Researcher: The target is a conserved domain protein from Ruminococcus, with this sequence: MYKIIRAVCCYFPNRKECFKTAIEKILAESENYYIKACYERAELYSKADGRCITTVGDHYGDPSDALIDKNERFCVTVGCGYIVYLLRPPFEPYTYGNETARWYEGGRSADHTHYIEKVRQLSDDTIELTDENGNIDIIEIFA

The starting binder is an antibody Fv, with these heavy and light variable domains: VH: EVQLQQSGTVLARPGTSVKMSCKASGYTFAKYAIHWVKQRPGQGLEWIGSIRPLLQITNYKQKFKGKAKLTAVTSASTAYMEVNSLTNEDSAVYYCTRSYGGVIFDYWGQGTLVTVSA VL: DIQMTQTTSSLSASLGDRVTIGCRASQDIIIVLNWYQQKPDGAVRLLIYYADRLHSGVPSRFSGSGSGTHFSLTISNLEQEDIGTYFCHQSLKSPHTFGSGTKLEIK

Predicted structure:
Amino acid sequence: MYKIIRAVCCYFPNRKECFKTAIEKILAESENYYIKACYERAELYSKADGRCITTVGDHYGDPSDALIDKNERFCVTVGCGYIVYLLRPPFEPYTYGNETARWYEGGRSADHTHYIEKVRQLSDDTIELTDENGNIDIIEIFA
Amino acid sequence: EVQLQQSGTVLARPGTSVKMSCKASGYTFAKYAIHWVKQRPGQGLEWIGSIRPLLQITNYKQKFKGKAKLTAVTSASTAYMEVNSLTNEDSAVYYCTRSYGGVIFDYWGQGTLVTVSA
Amino acid sequence: DIQMTQTTSSLSASLGDRVTIGCRASQDIIIVLNWYQQKPDGAVRLLIYYADRLHSGVPSRFSGSGSGTHFSLTISNLEQEDIGTYFCHQSLKSPHTFGSGTKLEIK
């Protein structure tokens, strides 16, 4: 059921009311930041003062996983596709479908539903994504 | 369909510069990195660097820093590489290629031949 | 830098043969290994990505295997159009590096 709900959200990415769940949990943590899920959104927090800095992802269902780069240059959130958010000021709120120099996204094709369950960092600039079927995709962050 | 069309053959003199182009079509140019690869005659492939137009980020192999300059004009769907201070070691075919996820070079241009001679 | 080694620089085979081209990495690259074919006219195309995934439009007689530091490309039922030079490519770590290539000729 959980997989089916998330797959439906990926298929209809502009349907913000598709599914809402009230799950708040820490998805990733680094020296200076942590990422917390708040409904379908992933929020970046400062550890220094506990304040929310910005939204860094929206997955139209609970985000499945996240990571923060070991050198804090970027963060990644996954669920309905993946979103790479660059951790450099100014921090603008993530918005779906907008091209910008601050983030990019993938795995959200109308023809292909890519529900991503896990993300991990393989090297300084490379991450591994694992979908719900165990298929692996590898992304070089800055290239 | 994705296509990368590179500029034509260049005959250049030592000490000058060359700027070559790679025009992309069939996809959203700004969303994918363009990588550049050098091949000297009878030799293998050597990665030069990459540019991600949307992020405005360039990466260079160390030996090409200051030697090669990568730029892109998103409105023209065109990436450029300029190689300065040409020597005989710069005589090569230069390819542009698109990367999927930065990792997979899934479409290649036809190459630009640069010949440097006195 | 990660060095990619293709010990066989050239290979001569007959139509219909099965050939295997090897590639070794100086460090563990997991499965982040791609194979390219360069035709005699210089045209380059992707064959295999992530060690064993066949790229769209590439004939199924091409296959890849390996992980870690040892990889191979296999071409079964060799055809005339398979003439060219085959390069492996690691893209796990910058700088990207390629093997020196294996030139395939048909007798």

What does the site look like?

Modeller: It centres on the target's C-terminal stretch, a strand from I136 to E140 and a tail ending in F142 and A143. Numbering is sequential along each chain, and I mark antibody residues as heavy or light. Every structure here is computed, and every statement about binding is a prediction from a modelled interface, not a measurement.

Light Y50, light H96, heavy G101 and heavy V103 meet the strand, with light I31 and light V32 against target I138. Heavy CDR2 covers the tail and a patch around target Y104, while light CDR3 lies against target L122, S123 and T126. This starting design is our running best.

Researcher: What happens with heavy L55W, light Y50N and light H96N together?

Modeller: The design is predicted to bind far more weakly. Heavy L55 originally rests against target L86, A101 and Y104, light Y50 hydrogen-bonds to target D137 and the I138 backbone, and light H96 hydrogen-bonds to target E140. The mutant has no reliable placement, and this design cannot separate the mutations' effects.

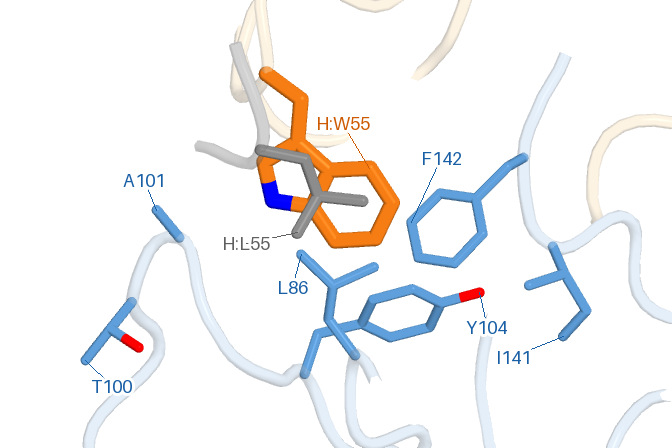
Heavy L55W near target L86, A101 and Y104, with the old side chain in gray, the new one in orange and target residues in blue. Each close-up shows one of several predicted models, with close polar atoms joined by dashes; the text goes by what most predictions agree on, which may be fewer bonds.

Researcher: What about light Y50P alone?

Modeller: Predicted affinity is much lower than for the running best. Besides hydrogen bonding, the tyrosine lies against target D137 and I138. Proline has neither its hydroxyl nor its aromatic face and may distort the loop, though no dependable structure shows this.

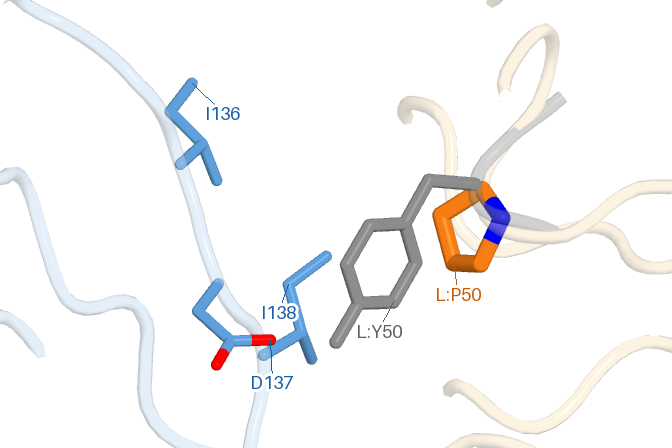
Light Y50P, laid onto the earlier design's pose, beside target I136, D137 and I138.

Researcher: And light Y50K?

Modeller: It scores far below the running best. Lysine could in principle pair with target D137, but no convincing complex emerges. A flexible positive charge seems a poor substitute for a ring covering target I138.

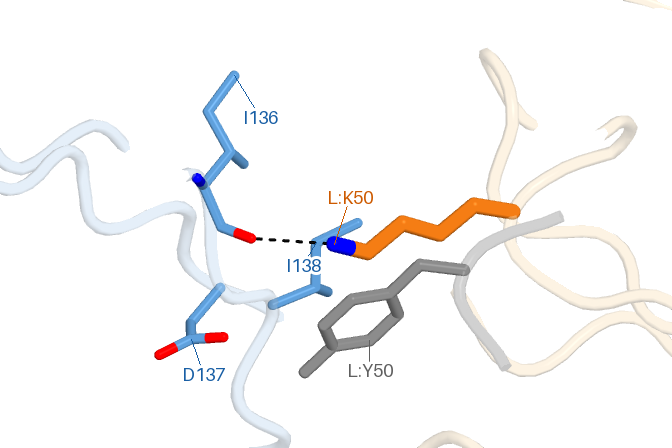
Light Y50K beside target I136, D137 and I138.

Researcher: How do heavy L55W, heavy G102Y and light L92Y fare?

Modeller: They are predicted to weaken binding greatly. Heavy G102 originally grazes target E140 and A143, while light L92 leans on target L122 and T126 and hydrogen-bonds through its backbone to target S123 and T126. Every mutation adds bulk, so crowding is plausible, but the new arrangement is uncertain.

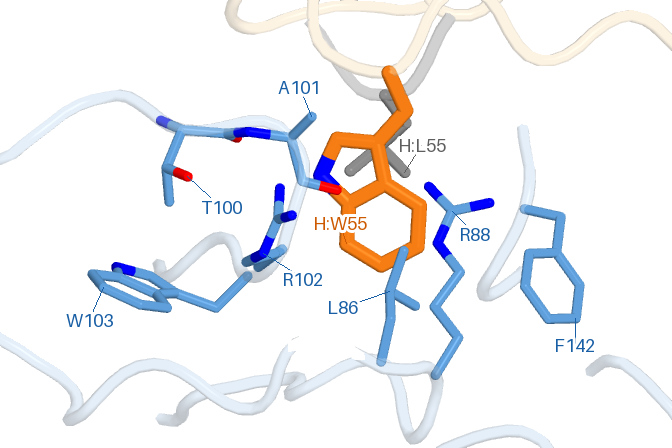
Heavy L55W, superimposed on the earlier design's pose, near target L86, A101 and W103.

Researcher: What comes of heavy R52F, heavy S99N and heavy V103Y?

Modeller: Predicted affinity is far lower. In the running best, heavy R52 contacts target Y104 and hydrogen-bonds to the A143 backbone, heavy S99 brushes target A143, and heavy V103 fits against target I138, I139 and E140. Tyrosine may be too large for valine's place, but that is a guess without a trustworthy structure or separate mutations.

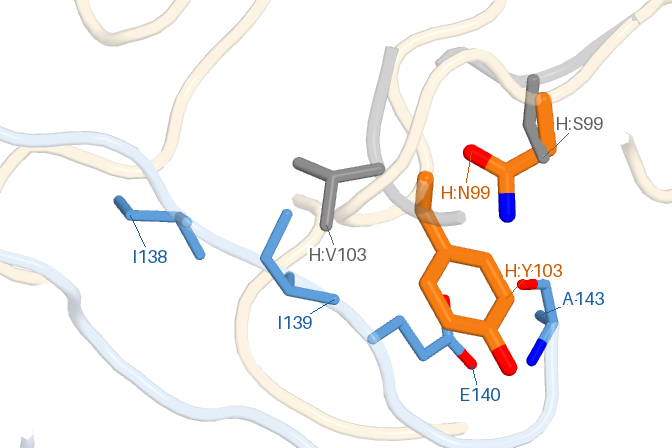
Heavy V103Y and heavy S99N, laid onto the earlier design's pose, with target I138, I139, E140 and A143.

Researcher: Suppose heavy G102I accompanies light Y50K?

Modeller: That design scores far below the running best, and its position on the target is unresolved. Light Y50K already causes a large predicted loss alone, so we learn little about putting a branched side chain near target E140 and A143.

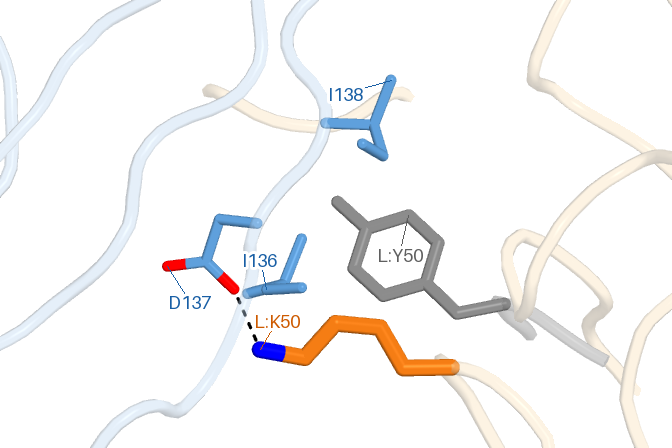
Light Y50K with target I136, D137 and I138.

Researcher: What about heavy L55M, heavy S99Y and light Y50V?

Modeller: The combination is predicted to bind much more weakly. Methionine stays hydrophobic by target L86, tyrosine adds bulk near target A143, and valine cannot reproduce light Y50's side-chain hydrogen bonds. That last loss may matter, but the mutations are confounded and their contacts unclear.

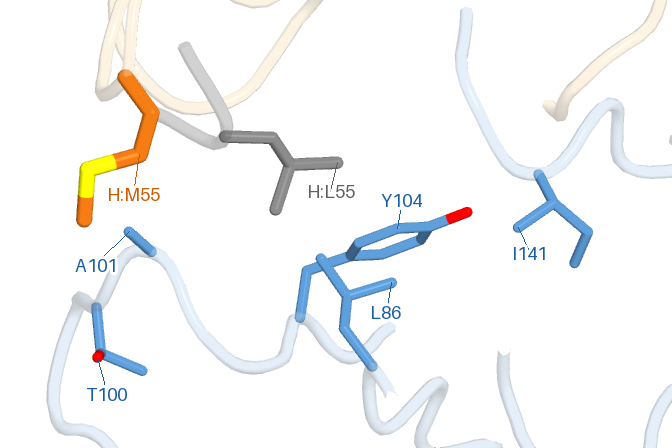
Heavy L55M, superimposed on the earlier design's pose, near target L86, A101 and Y104.

Researcher: And heavy A30N with light R53I?

Modeller: They are predicted to weaken binding sharply. Heavy A30 has no persistent target contact and light R53 only skims target I136. The mutant cannot be placed reliably, and those sparse contacts don't explain the loss.

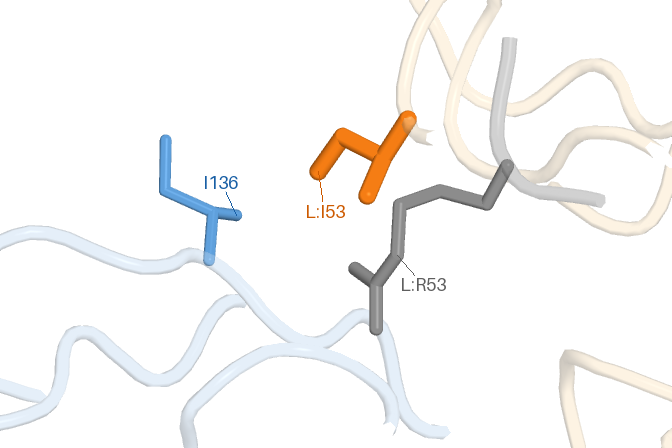
Light R53I near target I136.

Researcher: What does light H96N do by itself?

Modeller: Its predicted affinity is far lower, with no settled binding geometry. Histidine hydrogen-bonds to target E140. Asparagine can also donate a hydrogen bond, but it is shorter, so I infer that reach or orientation toward this carboxylate matters.

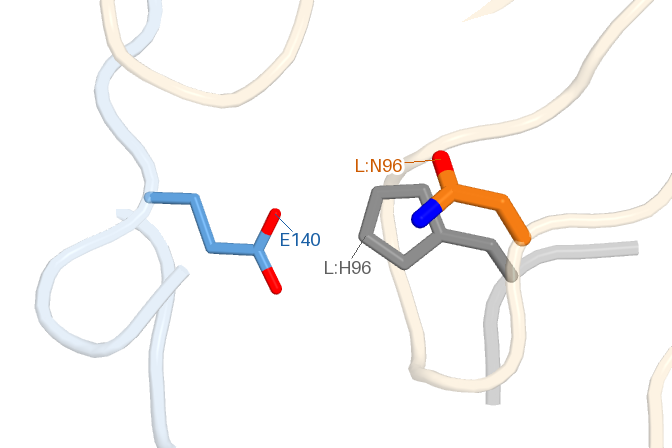
Light H96N near target E140.

Researcher: How about heavy L54R, heavy I57V and light S91H?

Modeller: The design scores far below the running best. Originally heavy L54 touches target E99 and T100, heavy I57 rests on target F142, and light S91 just reaches target T126 and E140. Arginine might complement target E99, but no credible complex supports that. Trimming the isoleucine or enlarging the serine could also be costly.

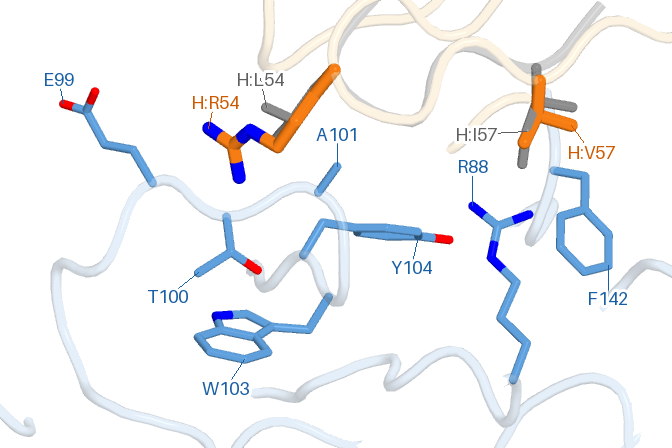
Heavy L54R and heavy I57V with target E99, T100, Y104 and F142.

Researcher: What is the outcome for light Y50L?

Modeller: It is predicted to bind far more weakly, and its contacts cannot be assigned. Leucine is hydrophobic, yet fares like proline and lysine. Together these suggest that target D137 and I138 favor tyrosine's combination of a flat ring and a hydroxyl.

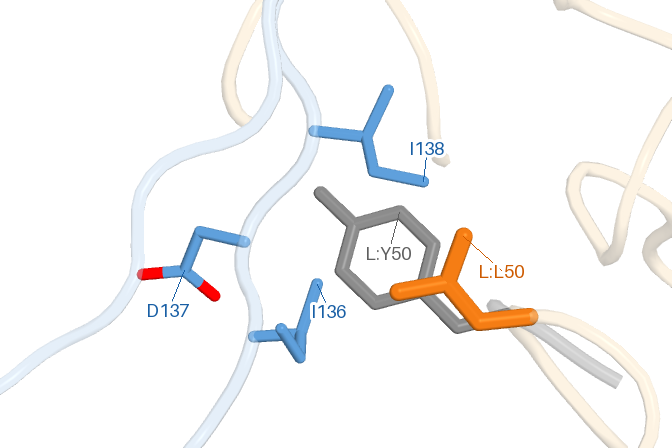
Light Y50L beside target I136, D137 and I138.

Researcher: And light S91N?

Modeller: Predicted affinity is much lower. Serine makes only glancing contact with target T126 and E140, so perhaps there is little room for anything larger. The mutant's structure is too uncertain to confirm that.

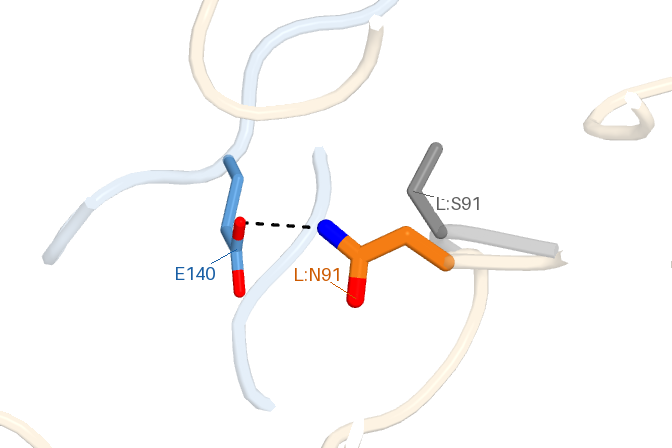
Light S91N near target E140.

Researcher: What happens with heavy A33T and heavy R52F?

Modeller: This design is predicted to bind more tightly and becomes the running best. Threonine keeps alanine's contact with target A143 and adds a hydrogen bond to its backbone. Phenylalanine gives up arginine's bond to that backbone but lies against target Y104 and A143. Elsewhere, heavy K31 gains a salt bridge with target E99, and heavy L54 leaves target T100. Threonine may take over the polar role while the ring supplies packing, though neither mutation is isolated.

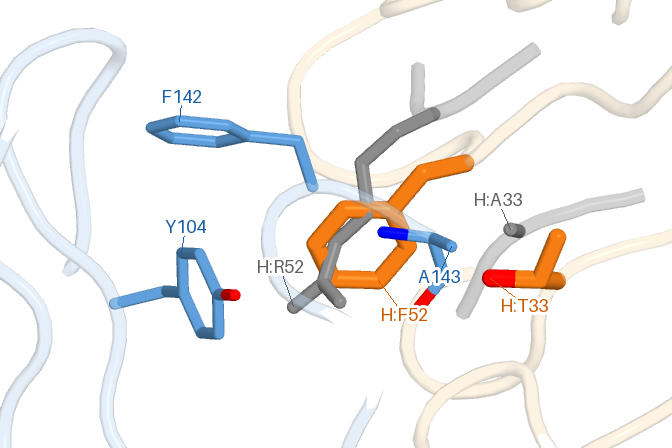
Heavy R52F and heavy A33T with target Y104, F142 and A143.

Researcher: On that background, what does heavy T58A do?

Modeller: It scores above the running best and is carried forward. Neither side chain contacts the target consistently, and light Y50 loses its hydrogen bond to target D137 in this model. The contacts don't account for the gain.

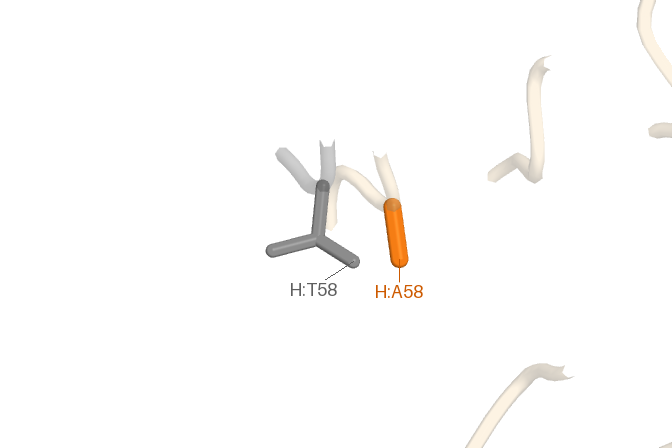
Heavy T58A, with no target residue close enough to be drawn.

Researcher: What about adding heavy S99A, heavy G101N and light S91A?

Modeller: They are predicted to strengthen binding, and all are kept. Heavy N101 retains glycine's backbone-to-backbone hydrogen bond with target E140, adds hydrogen bonds to target D137 and the I138 backbone, and sits against target I139. Heavy position 99 has no lasting contact before or after, and light position 91 still grazes target T126.

The tail contacts also shift. Heavy T33 and heavy F52 lose target A143, including threonine's hydrogen bond, while heavy I57 picks that residue up, and heavy T33 and heavy S50 meet target F142. Asparagine's amide engaging the strand is an attractive explanation, but the alanines may contribute too.

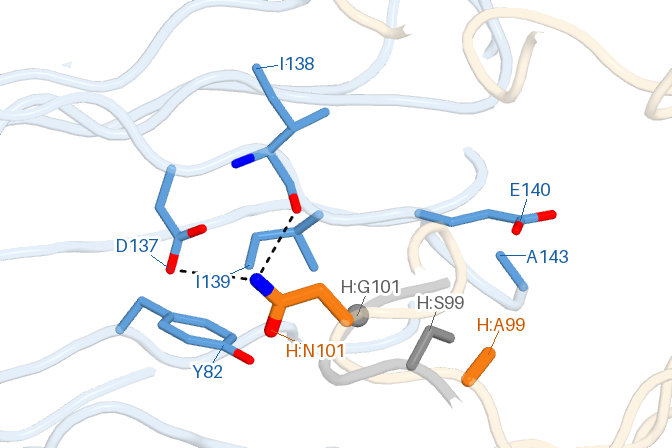
Heavy G101N and heavy S99A with target D137, I138, I139, E140 and A143.

Researcher: How does heavy S50G fare?

Modeller: Predicted affinity is higher, making this the running best. Serine sits against target F142, whereas glycine hardly reaches it. Removing the side chain might give that ring room to settle, but reduced contact alone doesn't explain the improvement.

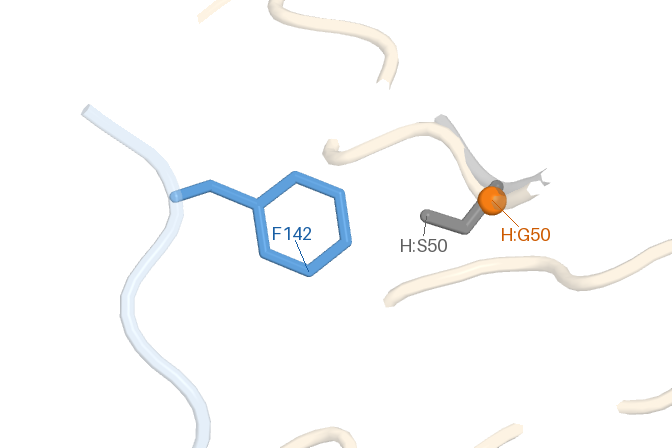
Heavy S50G near target F142.

Researcher: And heavy Y100K?

Modeller: Predicted affinity is essentially unchanged, so the running best keeps tyrosine. That residue only brushes target D137, and lysine finds no steady partner despite the nearby negative charge. This side chain appears to contribute little.

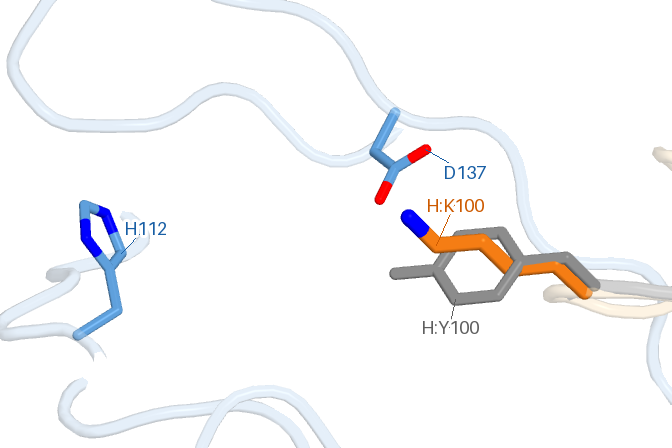
Heavy Y100K with target H112 and D137.

Researcher: Which design is best overall?

Modeller: The one carrying heavy A33T, S50G, R52F, T58A, S99A and G101N, plus light S91A. It is predicted to bind far more tightly than the start, with a confidently modelled interface. Its sequence is: VH: EVQLQQSGTVLARPGTSVKMSCKASGYTFAKYTIHWVKQRPGQGLEWIGGIFPLLQIANYKQKFKGKAKLTAVTSASTAYMEVNSLTNEDSAVYYCTRAYNGVIFDYWGQGTLVTVSA VL: DIQMTQTTSSLSASLGDRVTIGCRASQDIIIVLNWYQQKPDGAVRLLIYYADRLHSGVPSRFSGSGSGTHFSLTISNLEQEDIGTYFCHQALKSPHTFGSGTKLEIK

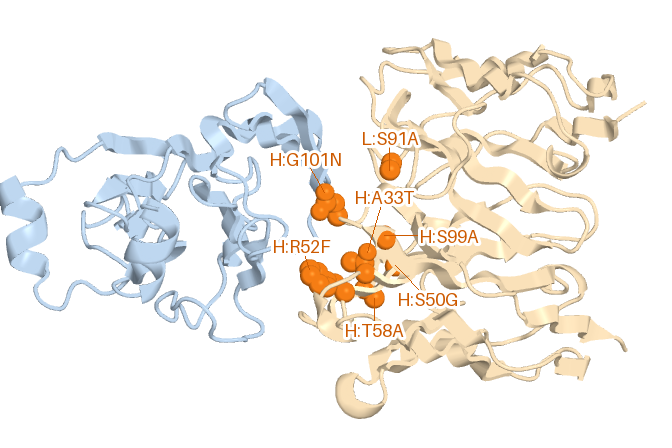
The whole final complex, with the target in pale blue, the binder in pale orange and side chains that differ from the start as orange spheres.

Researcher: What does this target want from a binder?

Modeller: The predictions favor hydrogen bonds along the target's C-terminal strand, with hydrophobic packing around them. The clearest evidence is for histidine at light 96, facing target E140, and tyrosine at light 50, which covers target I138 and again bonds to target D137 in the final model. Heavy N101 adds an amide along the strand, while heavy V103 and light V32 supply compact packing.

Around target Y104, F142 and A143, the favored design combines aromatic heavy F52 and aliphatic heavy L55 and I57 with small heavy T33 and G50. Light I30 and L92 cover target L122. Alanine is also favored at heavy 58, for reasons the contacts don't reveal.

The predictions argue against replacing light Y50 with proline, lysine or leucine, shortening light H96 to asparagine, or enlarging light 91. Extra bulk at heavy 55, 99, 102 and 103 is also suspect, though that evidence comes only from combined mutations.